# Mutating a minibinder against a Nitrospirota GAF domain-containing protein

The target is a GAF domain-containing protein from Nitrospirota.

Target sequence, possibly one domain of the protein: MRRDTAELNVIYEISKLLGSSLDIHRTLKMTMKFLCVFLDLKRATVALMEDSELVVRAAHGLSRGEIELGRYKKGEGVMGQVAKSGYPIVIPNIKDEPFFLNKTGARPDIGNEDVAFLCVPVKFGREILGVLSVDRPLESKGISLDDDLRLLKIVSALIAQAVRLHGQVQQEK

Starting binder sequence: MDDILGILLRDKDGKGVLFPVRRGMDEAEMEALLREIIEFHRANGRDPDRLIRRLFDTLFASRFNTDEESFFELYNRVKRE

This is the structural model for those sequences.
């Protein structure tokens, strides 16, 4: 499947979820799954800002126990730095970064693989609602982290809309 | 101007340093960035060659719209300084 076709499929599937589901948790979980399947990613995680702390609320490629360990203060680790700055951050290869903060414990083989870590803010207007992160295996040729960042920016905007809309629907009911 | 990306590299003590990268940087801006990355690695007793190759292959070729020959001519020139 061509890269631009895979991106369109991810966007299409996420848009369908927004139109057919009221369950934000399932929507976010399916979004993480679609990202990993269509882009051949190892893991994808979304963490939402709750009481000044990022809390992992959905992921693919992590167990329930691993997800529950994912809590980050602003400025803490890559996730917290993205939430603080509002700009994406890339770790070009996790195994080359000896103090990568792996709070979930999901990466037991961190030194054995060439994997980039990408993290983008989930923004609605000026408000940072959370962060979206992925683990990109680098073993294939033709990997473009710039293309990955572009898709993640689009998906993070869709997530932001879904999170905000879900909160508005909850309040009105 | 609004397409800023932070590349996070950690020193030998685990402290992170962000290298901001903007889409459409000109050659002088690319040179300054490469000098900073080279100096960072040298200060930490590391060789930047593997990182720079990875970054070119996966990110800089696209983000800077540059070819391999031109980019590595610049990199090697800066590294010799």
């Amino acid at each position: 499947m061509r890269r631009d076709t895979a991106e369109l499929n991810v966007i299409y599937e996420i848009s369908k979820l927004l139109g057919s589901s009221l369950d934000i948790h399932r929507t976010l979980k399916m979004t993480m799954k679609f990202l990993c399947v269509f882009l051949d990613l190892k893991r994808a995680t979304v963490a939402l800002m709750e009481d000044s702390e990022l809390v992992v609320r959905a992921a693919h490629g992590l167990s329930r126990g691993e997800i529950e360990l994912g809590r980050y203060k602003k400025g803490e680790g890559v996730m917290g730095q993205v939430a603080k700055s509002g700009y994406p951050i890339v770790i070009p290869n996790i195994k080359d970064e000896p103090f990568f903060l792996n709070k979930t414990g999901a990466r037991p083989d961190i030194g054995n693989e060439d994997v980039a870590f990408l993290c983008v803010p989930v923004k609605f207007g000026r408000e940072i609602l959370g962060v979206l992160s992925v683990d990109r295996p680098l073993e294939s040729k033709g990997i473009s982290l710039d293309d990955d960042l572009r898709l993640l920016k689009i998906v993070s905007a869709l997530i932001a809309q879904a999170v905000r809309l879900h909160g508005q629907v909850q309040q009105e009911k | 101007m609004d397409d800023i990306l932070g590349i996070l590299l950690r020193d030998k003590d685990g402290k992170g340093v962000l290298f901001p990268v903007r889409r459409g940087m000109d050659e002088a801006e690319m040179e300054a960035l490469l000098r900073e990355i080279i100096e960072f690695h040298r200060a930490n007793g590391r060789d930047p060659d593997r990182l720079i190759r990875r970054l070119f292959d996966t990110l800089f070729a696209s983000r800077f719209n540059t070819d391999e020959e031109s980019f590595f001519e610049l990199y090697n020139r800066v590294k010799r300084e």

All structures and effects on binding here are computed, not measured, and reflect how a structure prediction model judges the interface.

## Step 1: L9→F

The binder mutation L9→F is predicted to leave binding about the same. Leucine in this first-strand position rests against the target's P92, and so does phenylalanine, whose larger ring finds no new partner. The starting design remains the reference, the best design so far, on which each step builds.

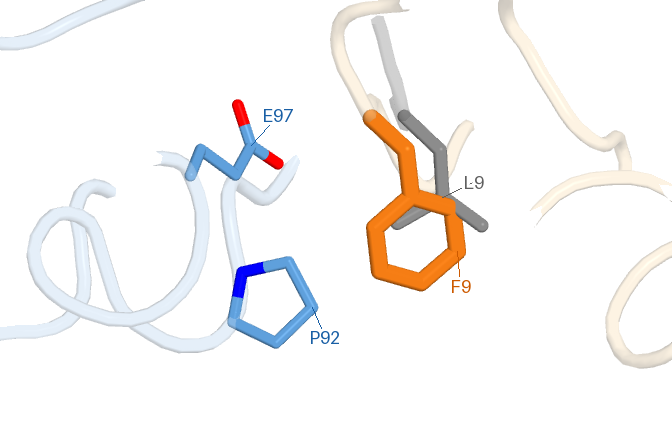
L9→F near target P92 and E97, with the old side chain gray, the new one orange and target residues blue. In every panel, a dashed line is a polar contact in that particular model; some don't hold up in repeat predictions, and the text doesn't count them.

## Step 2: L9→H

L9→H is predicted to impair binding. Histidine forms a hydrogen bond with target E97 but gives up P92. Since leucine and phenylalanine both cover that proline, nonpolar contact seems worth more here than the new polar bond. The binder keeps L9.

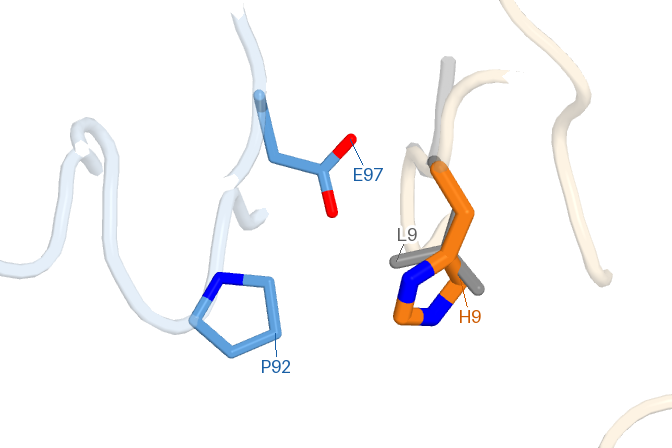
L9→H beside target P92 and E97.

## Step 3: D13→P + R23→K

With the loop mutations D13→P + R23→K, predicted affinity is lower. Proline settles against target F99, which aspartate only grazes, while lysine loses arginine's salt bridge to target D146. Lysine's shorter reach is a plausible cause, but neither mutation is tested alone. Both are dropped.

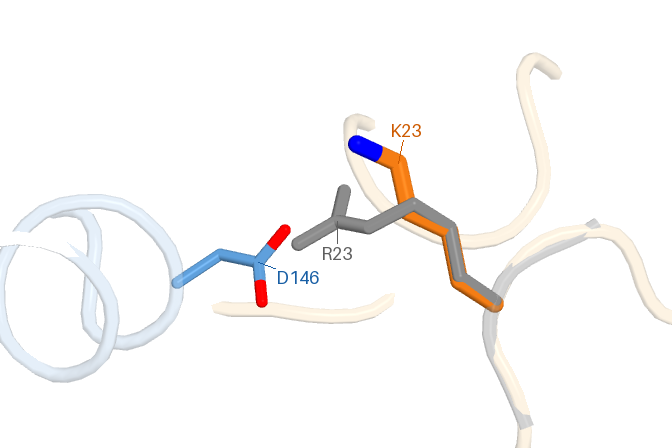
R23→K with target D146.

## Step 4: G6→F

G6→F is predicted to improve binding and becomes the reference. This first-strand position keeps its backbone hydrogen bonds to target P88 and V90, and the new ring lies against target Y87. That aromatic contact, perhaps helped by a less flexible backbone, appears to outweigh binder L5's lost contacts with target I89, V90 and L149.

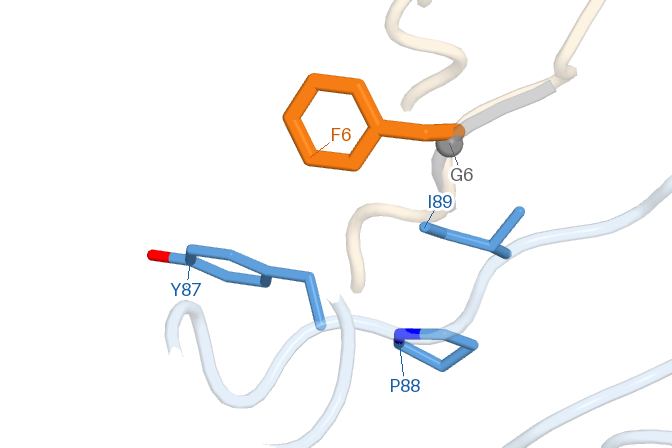
G6→F alongside target Y87, P88 and I89.

## Step 5: T58→H

The predicted effect of T58→H, in the binder's second helix, is neutral. Both residues touch target L145 and form a backbone hydrogen bond with it. Histidine also reaches target L138 and K141, and trades packing against I143 for a hydrogen bond to its backbone. The extra contacts bring no evident gain, so the reference stands.

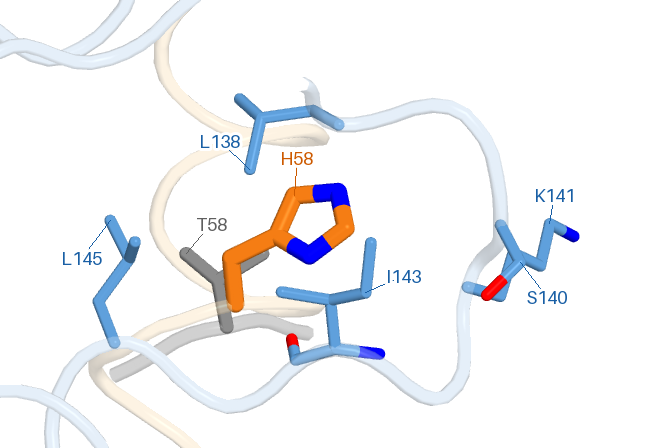
T58→H among target L138, K141, I143 and L145.

## Step 6: F6→G + L55→V

The F6→G + L55→V variant is predicted to bind much more weakly and is discarded. Glycine gives up target Y87, although binder L5 regains its earlier contacts. In the second helix, valine still touches target P92, but binder L9 no longer does. Undoing step 4 probably explains part of the loss, and its size hints that valine, shorter and less suited to helices, also costs something.

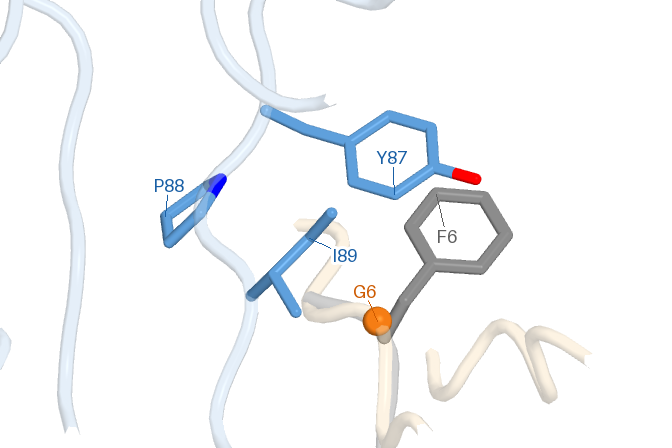
F6→G next to target Y87, P88 and I89.

## Step 7: I4→M + L8→W

I4→M + L8→W is computed to be favorable, and both first-strand mutations enter the reference. Methionine touches target Y87 as isoleucine does. Tryptophan retains leucine's contact with target I91 and the backbone hydrogen bond to V90, while spreading across G77, V78, Q81 and I89. Its broad ring, bridging a target strand and helix, is the likelier contributor, though the pairing leaves that unproven.

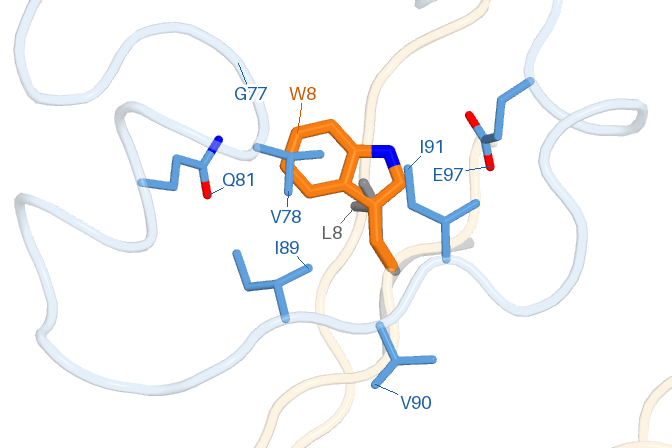
L8→W amid target G77, V78, Q81, I89, V90 and I91.

## Step 8: F6→I + L51→Y

For F6→I + L51→Y, the predicted effect is strongly negative. Isoleucine keeps target Y87 and adds I89, but tyrosine in the second helix only skims target P92, where leucine sits snugly. Binder I7 and L9 also lose P92, and W8 loses its backbone hydrogen bond to target V90. The bulky tyrosine may unsettle the strand, though isoleucine could share responsibility. Neither is kept.

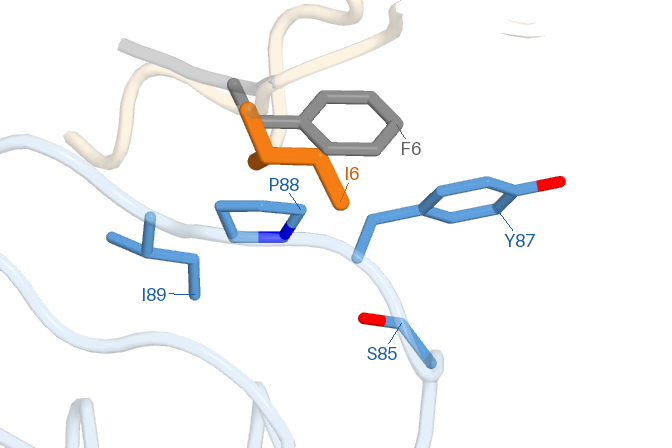
F6→I near target Y87, P88 and I89.

## Step 9: L51→W + S62→H

L51→W + S62→H is predicted to impair binding severely, leaving the reference unchanged. Tryptophan makes only glancing contact with target P92. Farther along the helix, histidine meets target S144 and abandons serine's hydrogen bond to D146. Either loss could matter, but together with step 8 this suggests that large aromatics fit binder position 51 poorly.

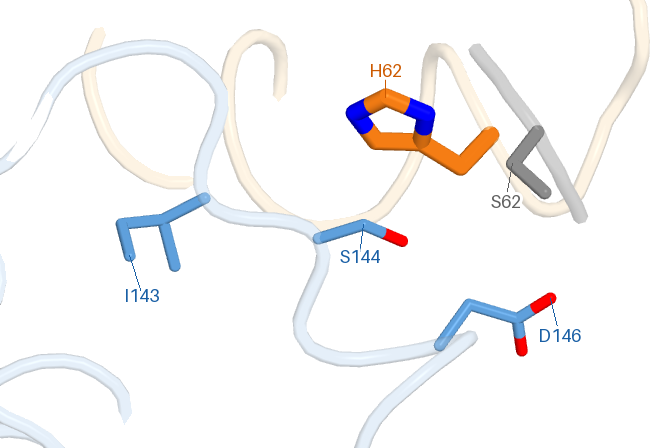
S62→H with target I143, S144 and D146.

## Step 10: G16→P + T58→H

With G16→P + T58→H, the binder is predicted to bind more tightly, and both are carried forward. Histidine again adds target L138, K141 and a hydrogen bond to the I143 backbone. Position 16, in the second strand, has no lasting target contact as either residue. Elsewhere, binder R10 loses a backbone hydrogen bond to target E97, and binder L18 leaves target I89.

Histidine alone is neutral on the earlier reference of step 5, so proline may help by restricting the backbone, or histidine may depend on its context. The contacts do not settle this.

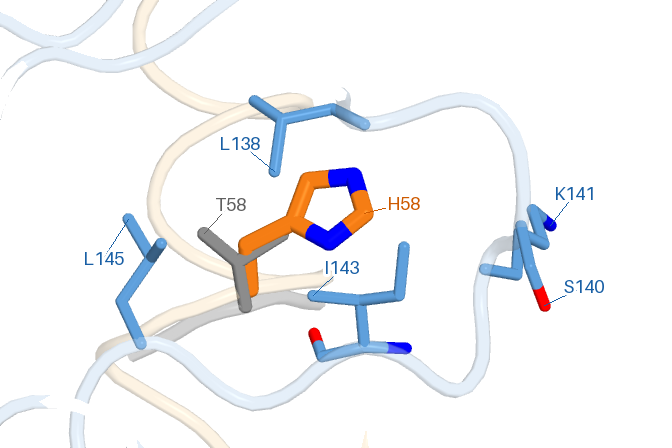
T58→H beside target L138, K141, I143 and L145.

## Step 11: L18→V

L18→V leaves predicted affinity essentially unchanged. In the reference, this second-strand leucine touches target Q81, whereas the shorter valine has no steady partner. That contact therefore looks dispensable, but without a gain, L18 stays.

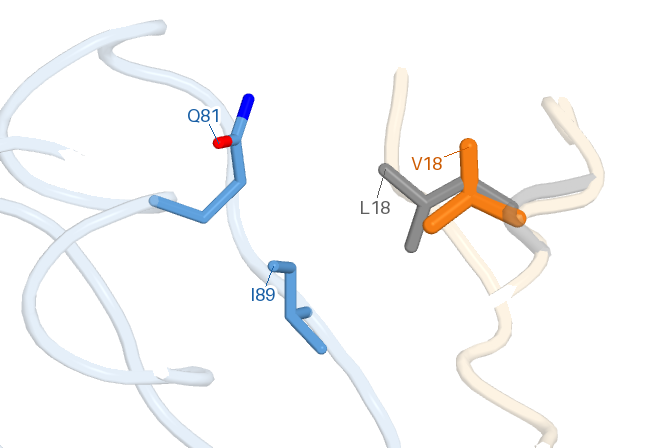
L18→V near target Q81 and I89.

## Step 12: H58→W + S62→Y

H58→W + S62→Y is computed to be highly unfavorable and is set aside. Tryptophan reaches target P92 and A116 but loses K141 and the hydrogen bond to I143. Tyrosine leans on target S144, which serine only brushes. Binder R54 also loses its salt bridge to target D114, so the added bulk may be displacing useful polar interactions along the helix.

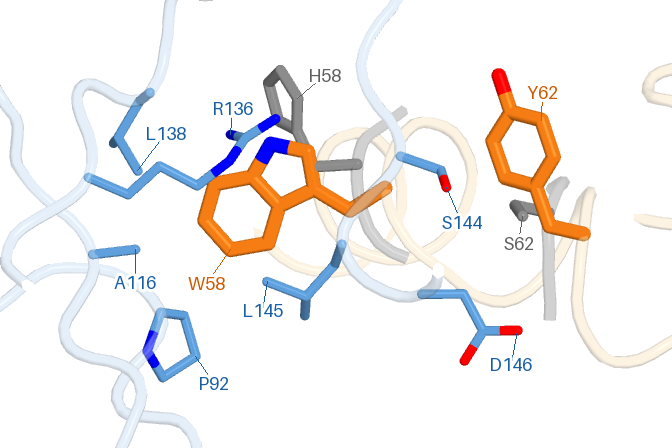
H58→W + S62→Y among target P92, A116, L138, S144 and L145.

## Step 13: W8→M + L51→I

Predicted affinity is lower for W8→M + L51→I, so the reference holds. Isoleucine preserves contact with target P92. Methionine keeps target V78 and I89 but loses G77, Q81 and I91, along with the hydrogen bond to E97 that tryptophan makes in the current reference. The smaller footprint is a reasonable explanation, although isoleucine's branched shape may also matter.

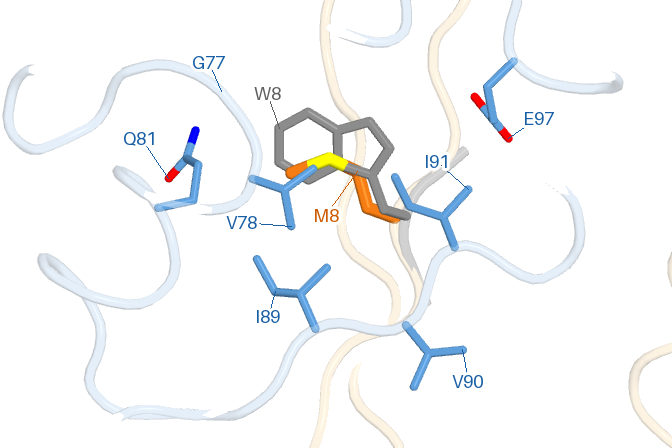
W8→M with target G77, V78, Q81, I89, I91 and E97.

## Step 14: D57→Q

D57→Q makes no appreciable difference to predicted binding and is not adopted. Aspartate in the second helix lies against target K141, while glutamine hardly reaches it. Meanwhile, binder R53 is no longer close to that like-charged lysine, and binder R10 gains target P98. These changes may cancel, or each may matter little.

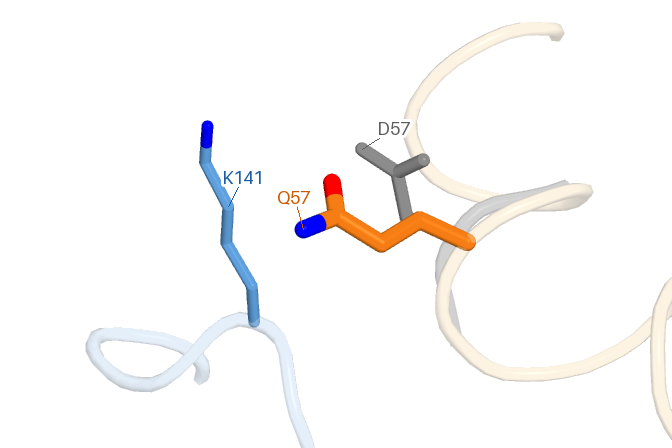
D57→Q beside target K141.

## Step 15: W8→N + H58→M

The W8→N + H58→M variant is predicted to bind far more weakly and is dropped. The small, polar asparagine retains only target I91 and the backbone bond to V90. Methionine still meets target L138, I143 and L145, but loses K141 and cannot donate histidine's hydrogen bond. The binder shifts on the target, and its R10 and R54 lose their salt bridges to target E97 and D114, respectively. Weakening strand and helix together may be what lets it move.

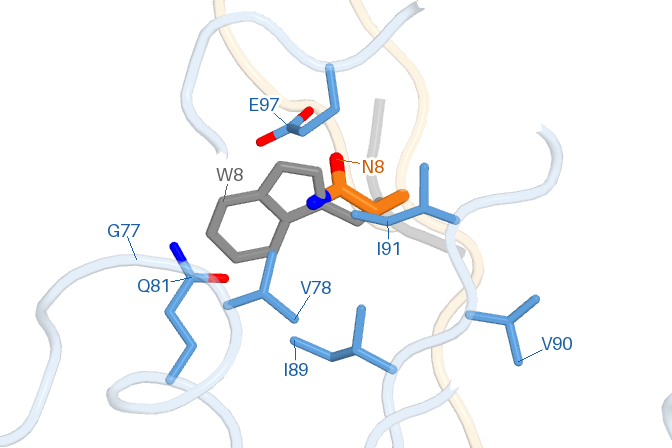
W8→N amid target V78, Q81, I89, V90, I91 and E97.

## Step 16: L5→I

L5→I is computed to be neutral. This first-strand residue keeps target P88 and exchanges V90 for L149, suggesting that the nonpolar surface here accepts either shape. The reference retains leucine.

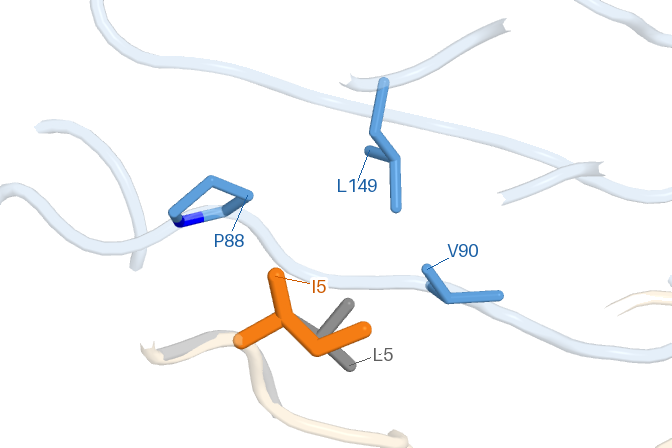
L5→I near target P88, V90 and L149.

## Step 17: D57→M + R63→I

With D57→M + R63→I, predicted binding is about level with the reference, which stays. Methionine takes over aspartate's contact with target K141, and isoleucine touches target D146 without arginine's salt bridge. That bridge appears expendable in this pairing, perhaps because binder R23 also pairs with D146.

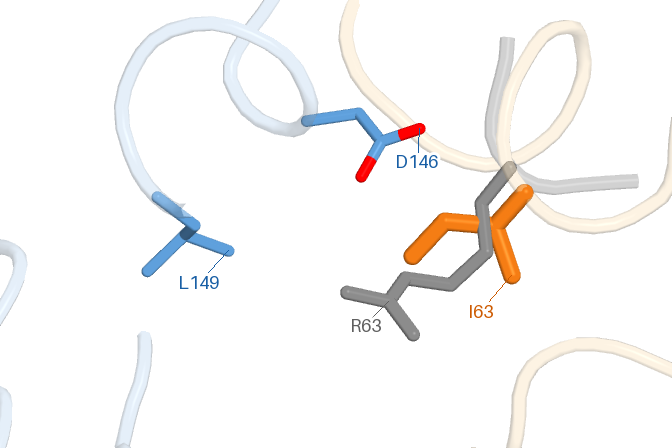
R63→I with target D146 and L149.

## What this target wants from a binder

The best design is the reference from step 10, carrying I4→M + G6→F + L8→W + G16→P + T58→H. It is predicted to bind much more tightly than the starting design.

Final binder sequence: MDDMLFIWLRDKDGKPVLFPVRRGMDEAEMEALLREIIEFHRANGRDPDRLIRRLFDHLFASRFNTDEESFFELYNRVKRE

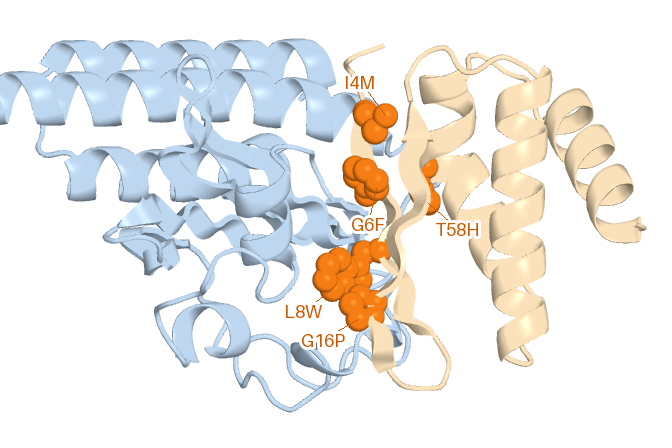
The final complex, with the target pale blue, the binder pale orange and side chains that differ from the start as orange spheres.

The predictions favor a first strand whose backbone pairs with target P88 and V90 and carries aromatic side chains: phenylalanine at binder position 6 against target Y87, and tryptophan at 8 spanning target V78, Q81, I89 and I91. Of these, only phenylalanine's benefit is shown in isolation. Target P92 appears to want nonpolar cover from binder positions 7, 9, 51 and 55, with leucine or phenylalanine at 9 and leucine the safest choice at 51 and 55.

Around this core, the favored design has H58 bonding to the target's I143 backbone, introduced together with P16, and arginines at 10, 23 and 54 pairing with target E97, D146 and D114. Binder positions 5, 18, 57 and 63 tolerate the substitutions tried.

The predictions argue against histidine at binder position 9. With less certainty, because the mutations come in pairs, they also discourage shrinking F6 or W8, replacing R23, and placing large aromatics at 51, 58 or 62. A new contact offers little predicted benefit when it costs the packing around target P92 or the strand's backbone pairing.